# Fitting a minibinder to a HEPN domain

The site on this RiboL-PSP-HEPN domain-containing protein from Alphaproteobacteria poses a problem of mixed chemistry. Its helices offer a long nonpolar surface, but arginines, acidic side chains and loop backbone lie alongside. A binder must bury the greasy parts without stranding polar groups away from water.

Target sequence: MSFADAQLEVRGRFTEALQVINRLDPGASQNLAPSTDPDKALRGLLLVAIYSAMERGVNAYVEEALAVATSHASRVKNCIPEVQAIFHYPRIQSLRDCSDDNSLSKSIELFSMLTQDLEFSLASNPFSVRLQNVDGSTMEQCCQFLGVPDFRIGAMERGRLNNLRERRNAVSHGRESSVQVGGRFSFG

The starting binder has 63 residues and two helices: KKKKKKDVYSDKTKDKIRDFFREILAIASFPDENLKEEKFNPKKFIKKFKELFKEIRRRRRRR

Predicted starting complex, target first:
């Protein structure tokens, strides 16, 4: 898979979400009345769909970036600290999650690996937990951890993404209906 | 003089990663909670969305 293929997939997901709006166009409905509960419900569900497309998009691009890093077969000890940390992350997790009785042996294992001349490879996605509730900070963090500097978002963009995530979570957890969420959002 | 550690990404690849996240950001930050007085207008939203993708496609074909 290439970056271009990942982008086409993500654009397809956004397009699918918007086709529902096109079918329910107020002009096509023959009614220009103020928002009804079905209209608000549709907007709420569309917010969920937009968030899901964003979450998938961030995941897909991070996965492709990791695949590109792996394909270069670089010697880990010669890479920037970000790449070294990604390679060693499973052992860092094992150390973080282990019992006190095992912490020194896990530490010895990690430091022994740091001295070895190993080729870069990944058994799993080290960002997987971070990618479960994507927001504006997630994109900045992933760029930082991939060694891609100078990606920052503005305060307004961050606030809108965080609010989108919170509304998706509220609908998903049953704390608010899609009508309640859809009644508070404008698409434009 | 210190030896530089190796990046695994070319500058072109780094630009692609940034551009992709910018595209997602532009689309996902479009909803605005503060516009409660206006009717939802799906035609404007769809038009804005299509313009974003059309402009990005044109830039790539020229590069």
């Amino acid at each position: 898979m290439s970056f271009a293929d990942a982008q086409l997939e993500v654009r397809g997901r956004f397009t699918e979400a918007l086709q529902v709006i096109n079918r329910l166009d107020p002009g096509a409905s023959q009614n220009l009345a103020p928002s009804t509960d079905p209209d608000k419900a549709l907007r709420g569900l569309l917010l969920v769909a937009i968030y899901s497309a964003m979450e998938r998009g961030v995941n897909a691009y991070v996965e492709e970036a990791l695949a590109v890093a792996t394909s270069h077969a670089s010697r880990v000890k010669n890479c920037i600290p970000e790449v070294q940390a990604i390679f060693h992350y499973p052992r860092i997790q094992s150390l973080r999650d282990c019992s006190d009785d095992n912490s020194l042996s896990k530490s010895i294992e990690l430091f022994s690996m740091l001295t070895q001349d190993l080729e870069f490879s990944l058994a799993s996605n080290p960002f997987s937990v971070r990618l479960q509730n994507v927001d504006g900070s997630t994109m900045e963090q992933c760029c930082q951890f991939l060694g891609v500097p100078d990606f920052r978002i503005g305060a307004m963009e961050r606030g809108r993404l965080n609010n989108l995530r919170e509304r998706r979570n509220a609908v998903s957890h049953g704390r608010e209906s899609s009508v309640q969420v859809g009644g508070r959002f404008s698409f434009g | 003089k210190k030896k530089k550690k190796k990046d695994v990404y070319s500058d072109k690849t780094k630009d692609k990663i940034r551009d992709f996240f910018r595209e997602i950001l532009a689309i996902a930050s479009f909803p605005d909670e503060n516009l409660k007085e206006e009717k939802f207008n799906p035609k404007k939203f769809i038009k804005k969305f299509k313009e974003l993708f059309k402009e990005i496609r044109r830039r790539r074909r020229r590069r």

Every structure here is predicted, and every binding outcome is inferred from those structures, not measured. Each candidate makes several swaps in the incumbent, the best binder so far.

## The first helix and the arginine rim

The Arg18→Gln, Asp32→Phe, Ile46→Leu candidate is predicted to bind worse than the starting design. In the incumbent, Asp32 forms a salt bridge with target Arg160, Arg18 hydrogen-bonds to the backbone of target Pro149, and Ile46 touches target Ile21. The candidate has no reliable pose, so the cause stays open.

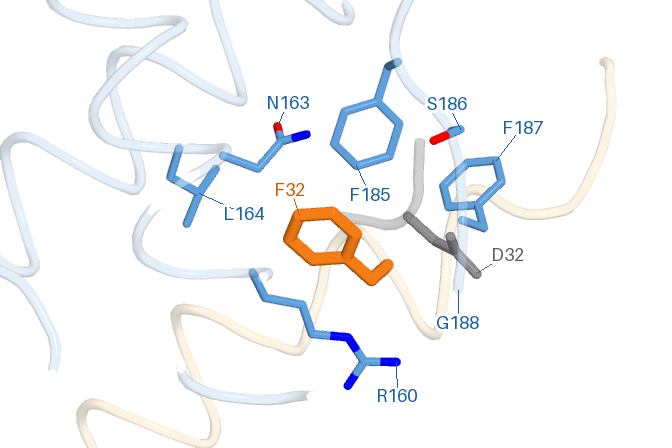
Asp32→Phe near target Arg160 and Ser186, with the old side chain gray, the new one orange and target residues blue. The close-ups each come from a single predicted structure, whose polar contacts are dashed; the text counts only contacts that most of the models share.

With Phe20→Tyr, Ile27→Val and Phe30→His, the modelled binder appears to hold the target about as tightly. Tyr20 stays against target Tyr61 and Val27 against target Phe14. His30 gives up the packing on target Phe187, which suggests that this contact is dispensable or compensated. The incumbent stays.

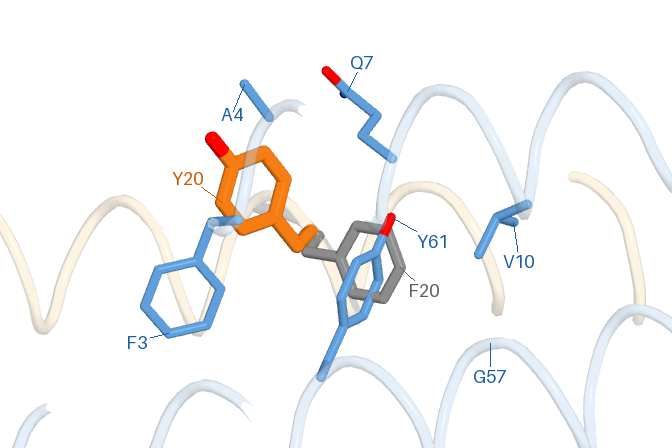
Phe20→Tyr among target Phe3, Gln7 and Tyr61.

Predicted binding after Arg22→Lys, Asp32→Lys and Phe53→Met is reduced. No dependable pose emerges. Lys32 would put a positive charge beside target Arg160, but the other swaps also alter packing, on target Phe151 and Phe14 respectively.

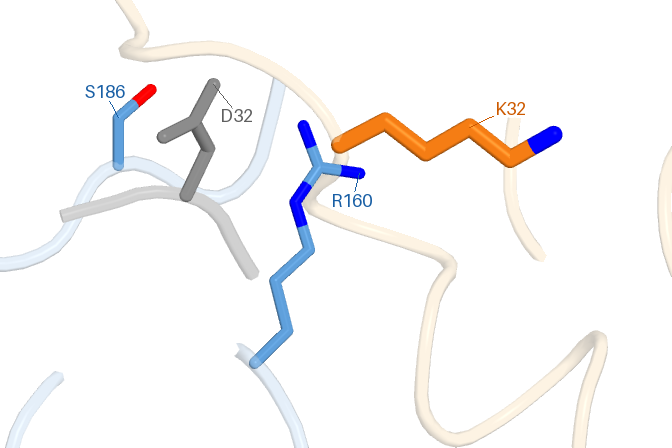
Asp32→Lys, laid onto the earlier pose, beside target Arg160 and Ser186.

With Val8→Tyr, Arg18→Met and Lys39→Trp applied, computed binding is weaker, and the placement is uncertain. Val8 normally rests on target Ala69 and Val83, where tyrosine may be too bulky. Lys39 has no steady contact to lose.

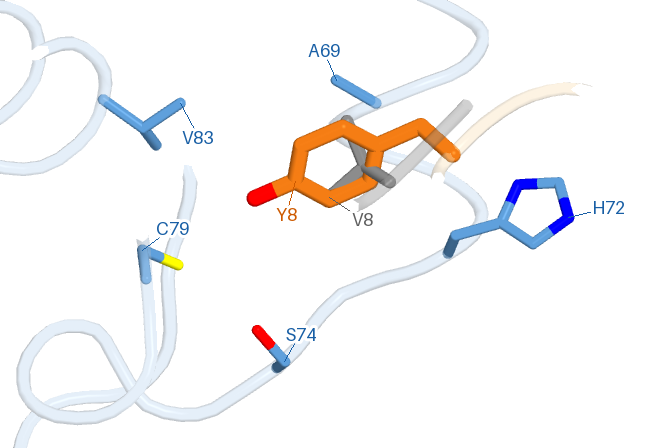
Val8→Tyr near target Ala69 and Val83.

If the binder undergoes Arg22→Asp, Phe30→Met and Asp32→Ser, its complex is expected to form less readily. Asp22 reverses a charge beside target Phe151, Met30 replaces the ring on target Phe187, and Ser32 cannot form a salt bridge. Without a trustworthy pose, these effects cannot be separated.

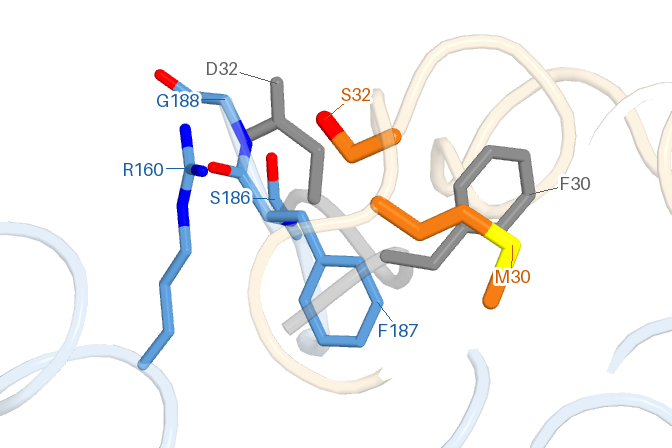
Asp32→Ser and Phe30→Met near target Arg160 and Phe187.

## The nonpolar face

The Tyr9→Asp, Leu35→Ala, Phe45→Leu candidate loses predicted affinity and has no settled pose. Tyr9 covers target Ala65, Val68 and Leu146, a patch that would offer a carboxylate little in exchange for its water. The other swaps shrink side chains touching target Ser186 and Leu18.

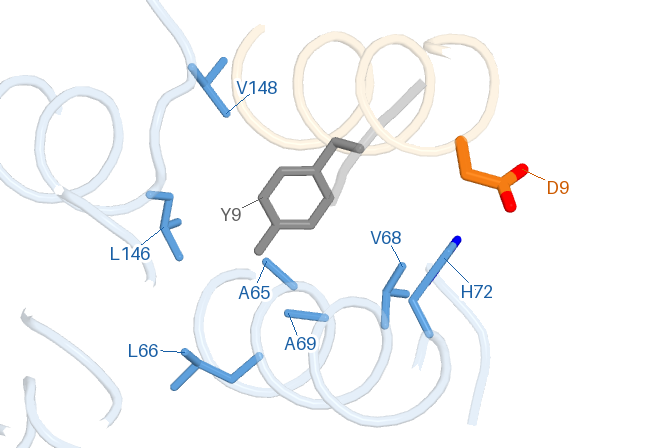
Tyr9→Asp, laid onto the earlier pose, near target Ala65, Val68 and Leu146.

The Lys16→Trp, Leu25→His, Asp32→Tyr candidate is predicted to bind worse, with its position unresolved. Lys16 only grazes target Tyr61, but Leu25 lies against target Ile153 and Leu161, where polar histidine may fit poorly. Tyr32 also removes the charge facing target Arg160.

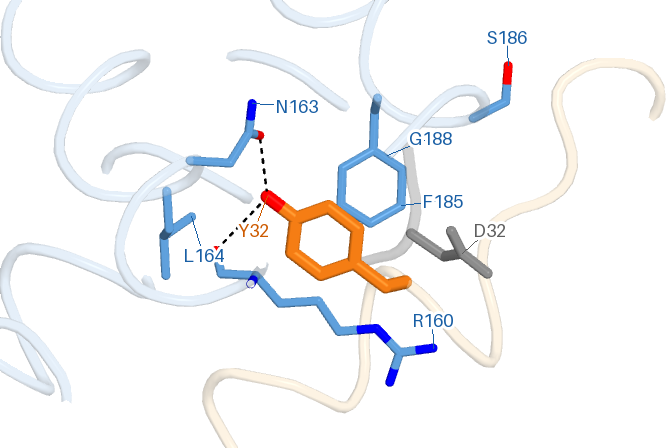
Asp32→Tyr near target Arg160, Asn163 and Leu164.

With Tyr9→Phe, Ile24→Met and Glu37→Ser, the modelled binder appears to hold more tightly and becomes the incumbent. The pose shifts. Position 9 loses its hydrogen bond to the backbone of target Ala65 but reaches target Leu66, Ala69, Val83 and Ile86, plausibly because a ring without a hydroxyl is easier to bury. Met24 keeps target Met54 and adds Val10, while Ser37 barely engages. The gain belongs to the swaps together.

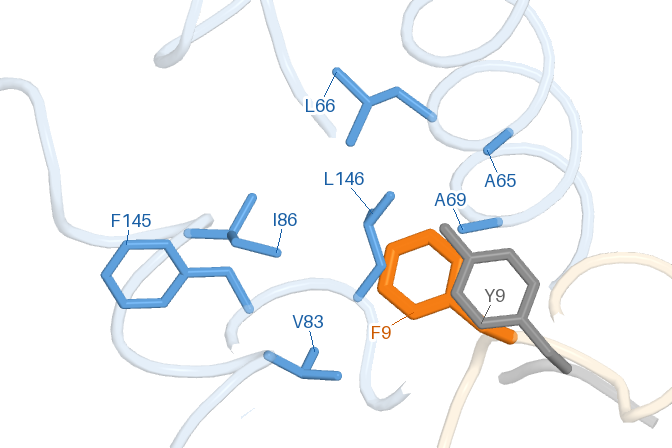
Tyr9→Phe among target Leu66, Ala69, Val83 and Leu146.

Predicted binding after Phe21→Tyr, Arg22→Ile and Glu23→Trp is sharply reduced, and no convincing pose remains. Phe21 sits among target Val58, Met139, Cys142, Cys143 and Phe151, a nonpolar pocket that may not accept a hydroxyl. The swaps also replace Arg22 and Glu23, which hydrogen-bond to target Arg152's backbone and Gln7 respectively.

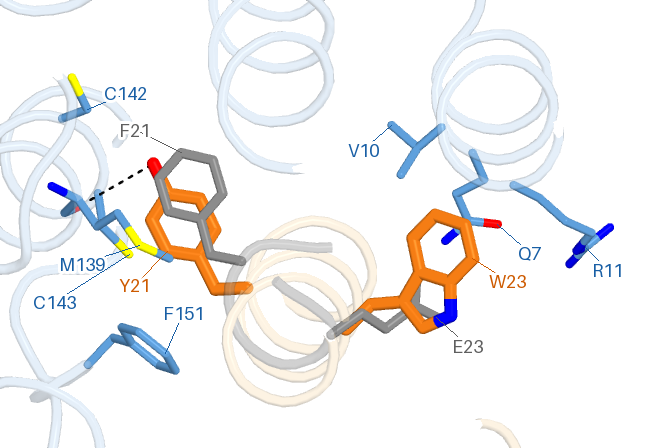
Phe21→Tyr and Glu23→Trp near target Met139, Phe151 and Gln7.

With Phe21→Tyr, Lys36→Gln and Glu38→Arg applied, computed binding is much weaker, again without a reliable pose. Lys36 and Glu38 hardly touch the target. That leaves Tyr21, shared with the previous candidate, as the likeliest cause, although it is never tested alone.

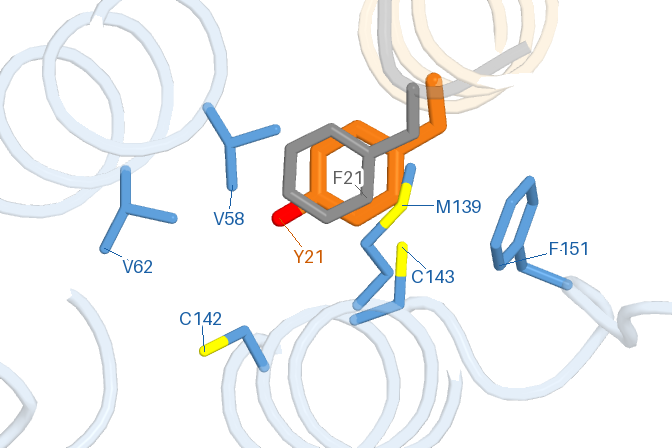
Phe21→Tyr among target Val58, Met139, Cys143 and Phe151.

## Along the length of the first helix

If the binder undergoes Thr13→Glu, Ala28→Ser and Lys36→Glu, its complex is expected to form about as readily. Glu13 trades packing on target Ala65 for a hydrogen bond to target His72. Ser28 loses its hold on target Leu161, and Glu36 finds no steady partner. Gains and losses may cancel, and the incumbent stays.

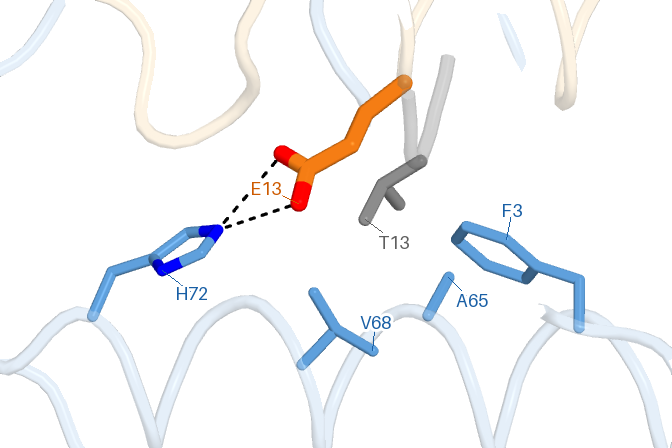
Thr13→Glu near target Ala65 and His72.

The Arg18→Tyr, Pro31→Thr, Lys36→Glu candidate gains a great deal of predicted affinity and takes over as incumbent. Tyr18 keeps the contact with target Val148 and adds Phe151. Thr31 stays on target Ile50 and exchanges Leu47 for Leu164, while restoring a backbone NH that proline denies the helix. Glu36 now forms a salt bridge with target Arg167. The same swap makes no such bridge in the previous candidate, so its value probably depends on its neighbours.

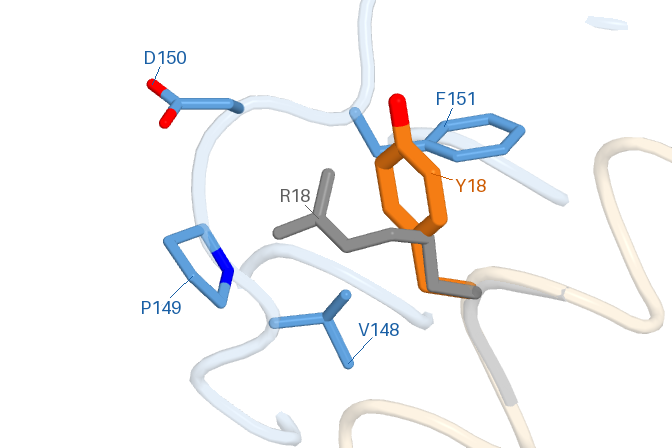
Arg18→Tyr beside target Val148 and Phe151.

The Lys5→Arg, Ile17→Pro, Glu33→Ile candidate is predicted to bind far worse. Ile17 spans target Tyr61, Ala65, Leu146 and Val148, whereas Pro17 loses Ala65 and Leu146. Binder Thr13 also leaves target Ala65, consistent with proline distorting the helix. Arg5 loses target Asn78, and Ile33 still touches target Arg160.

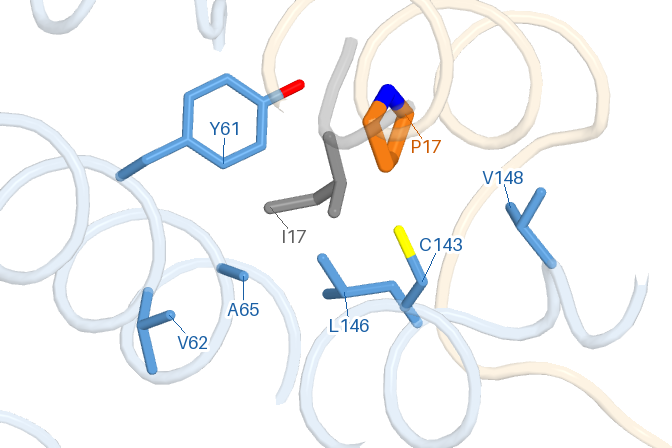
Ile17→Pro among target Tyr61, Ala65, Leu146 and Val148.

With Glu23→Asp, Met24→Lys and Glu38→Leu, the modelled binder appears to hold far less tightly. Lys24 still lies against target Phe14 and Met54 but loses Val10. Placing a charge on this greasy surface is the probable cost, since positions 23 and 38 have only marginal contacts.

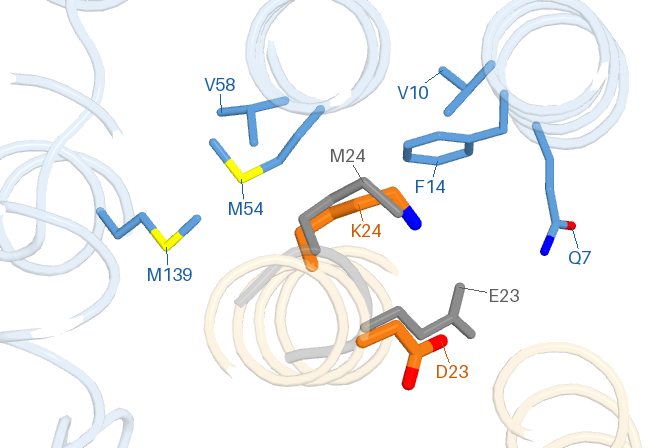
Met24→Lys and Glu23→Asp near target Phe14, Met54 and Gln7.

## The amino-terminal loop and outer contacts

Predicted binding after Lys3→Tyr, Lys6→Asn and Phe53→Leu is improved, and all these swaps carry forward. Asn6 keeps the backbone hydrogen bonds to target Asn78 and Ile80 and adds packing on Cys79. Leu53 stays on target Phe14 and replaces packing on target Arg11 with a backbone hydrogen bond. Tyr3 has no steady contact. These modest changes do not clearly explain the gain.

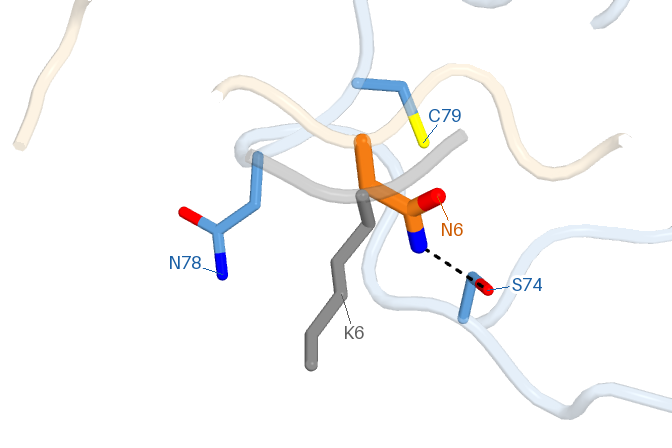
Lys6→Asn beside target Asn78 and Cys79.

With Lys4→Pro, Asp7→Gly and Lys16→Gln applied, computed binding is roughly maintained, so the incumbent stays. Pro4 reaches target Pro149, Gly7 exchanges target Ile80 for a backbone hydrogen bond to Ser74, and Gln16 touches target Phe3 as lysine does. Binder Asn6 loses its bond to target Ile80, perhaps offsetting the additions.

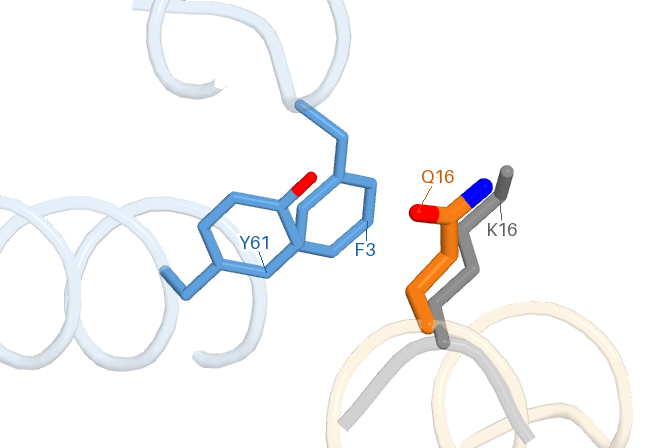
Lys16→Gln near target Phe3 and Tyr61.

If the binder undergoes Val8→Ala, Ala28→Ser and Asp32→Tyr, its complex is expected to form about as readily, leaving the incumbent in place. Ala8 keeps target Val83 and Ser28 keeps target Leu161. Tyr32 packs on target Arg160 and Asn163 without aspartate's salt bridge, but binder Glu33 now pairs with Arg160. Asp32 therefore looks replaceable here, which cautions against blaming it alone for the earlier losses.

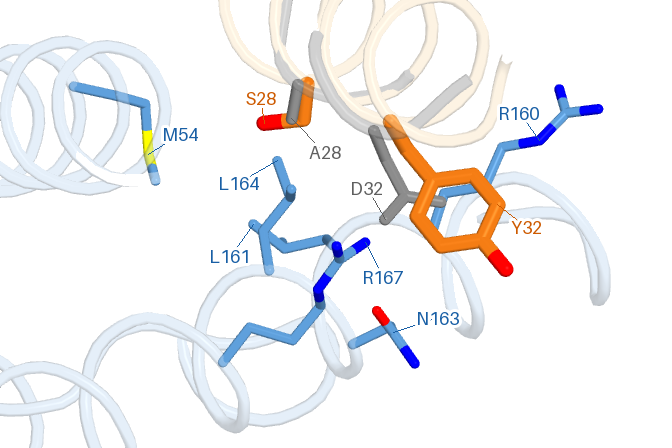
Asp32→Tyr and Ala28→Ser near target Arg160, Leu161 and Asn163.

## What the target asks of a binder

The best design carries Lys3→Tyr, Lys6→Asn, Tyr9→Phe, Arg18→Tyr, Ile24→Met, Pro31→Thr, Lys36→Glu, Glu37→Ser and Phe53→Leu. It is predicted to bind far better than the start, with a confidently modelled interface.

Its sequence: KKYKKNDVFSDKTKDKIYDFFREMLAIASFTDENLESEKFNPKKFIKKFKELLKEIRRRRRRR

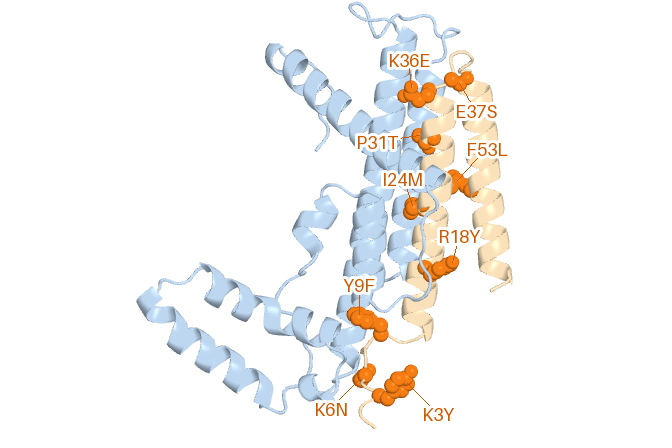
The final complex, with the target pale blue, the binder pale orange and side chains that differ from the start as orange spheres.

The predictions favor a continuous nonpolar face on the binder: Phe9 against target Leu66 and Leu146, Ile17 against target Tyr61, Phe21 in the pocket by target Met139, Met24 on target Met54, and Leu25 on target Leu161. Tyr18 extends this face over target Phe151, while Phe45, Phe49 and Leu53 cover the patch around target Phe14 and Leu18.

At the rim, they favor acidic side chains near target Arg160 and Arg167, Thr31 against target Ile50 and Leu164, and backbone pairing between position 6 and the target's Asn78 loop. Positions 7, 16 and 28 appear tolerant of the swaps that retain a pose.

Though each is inferred from grouped swaps, the changes to avoid are a charge at 9 or 24, a hydroxyl on the ring at 21, a polar residue at 25 and proline at 17.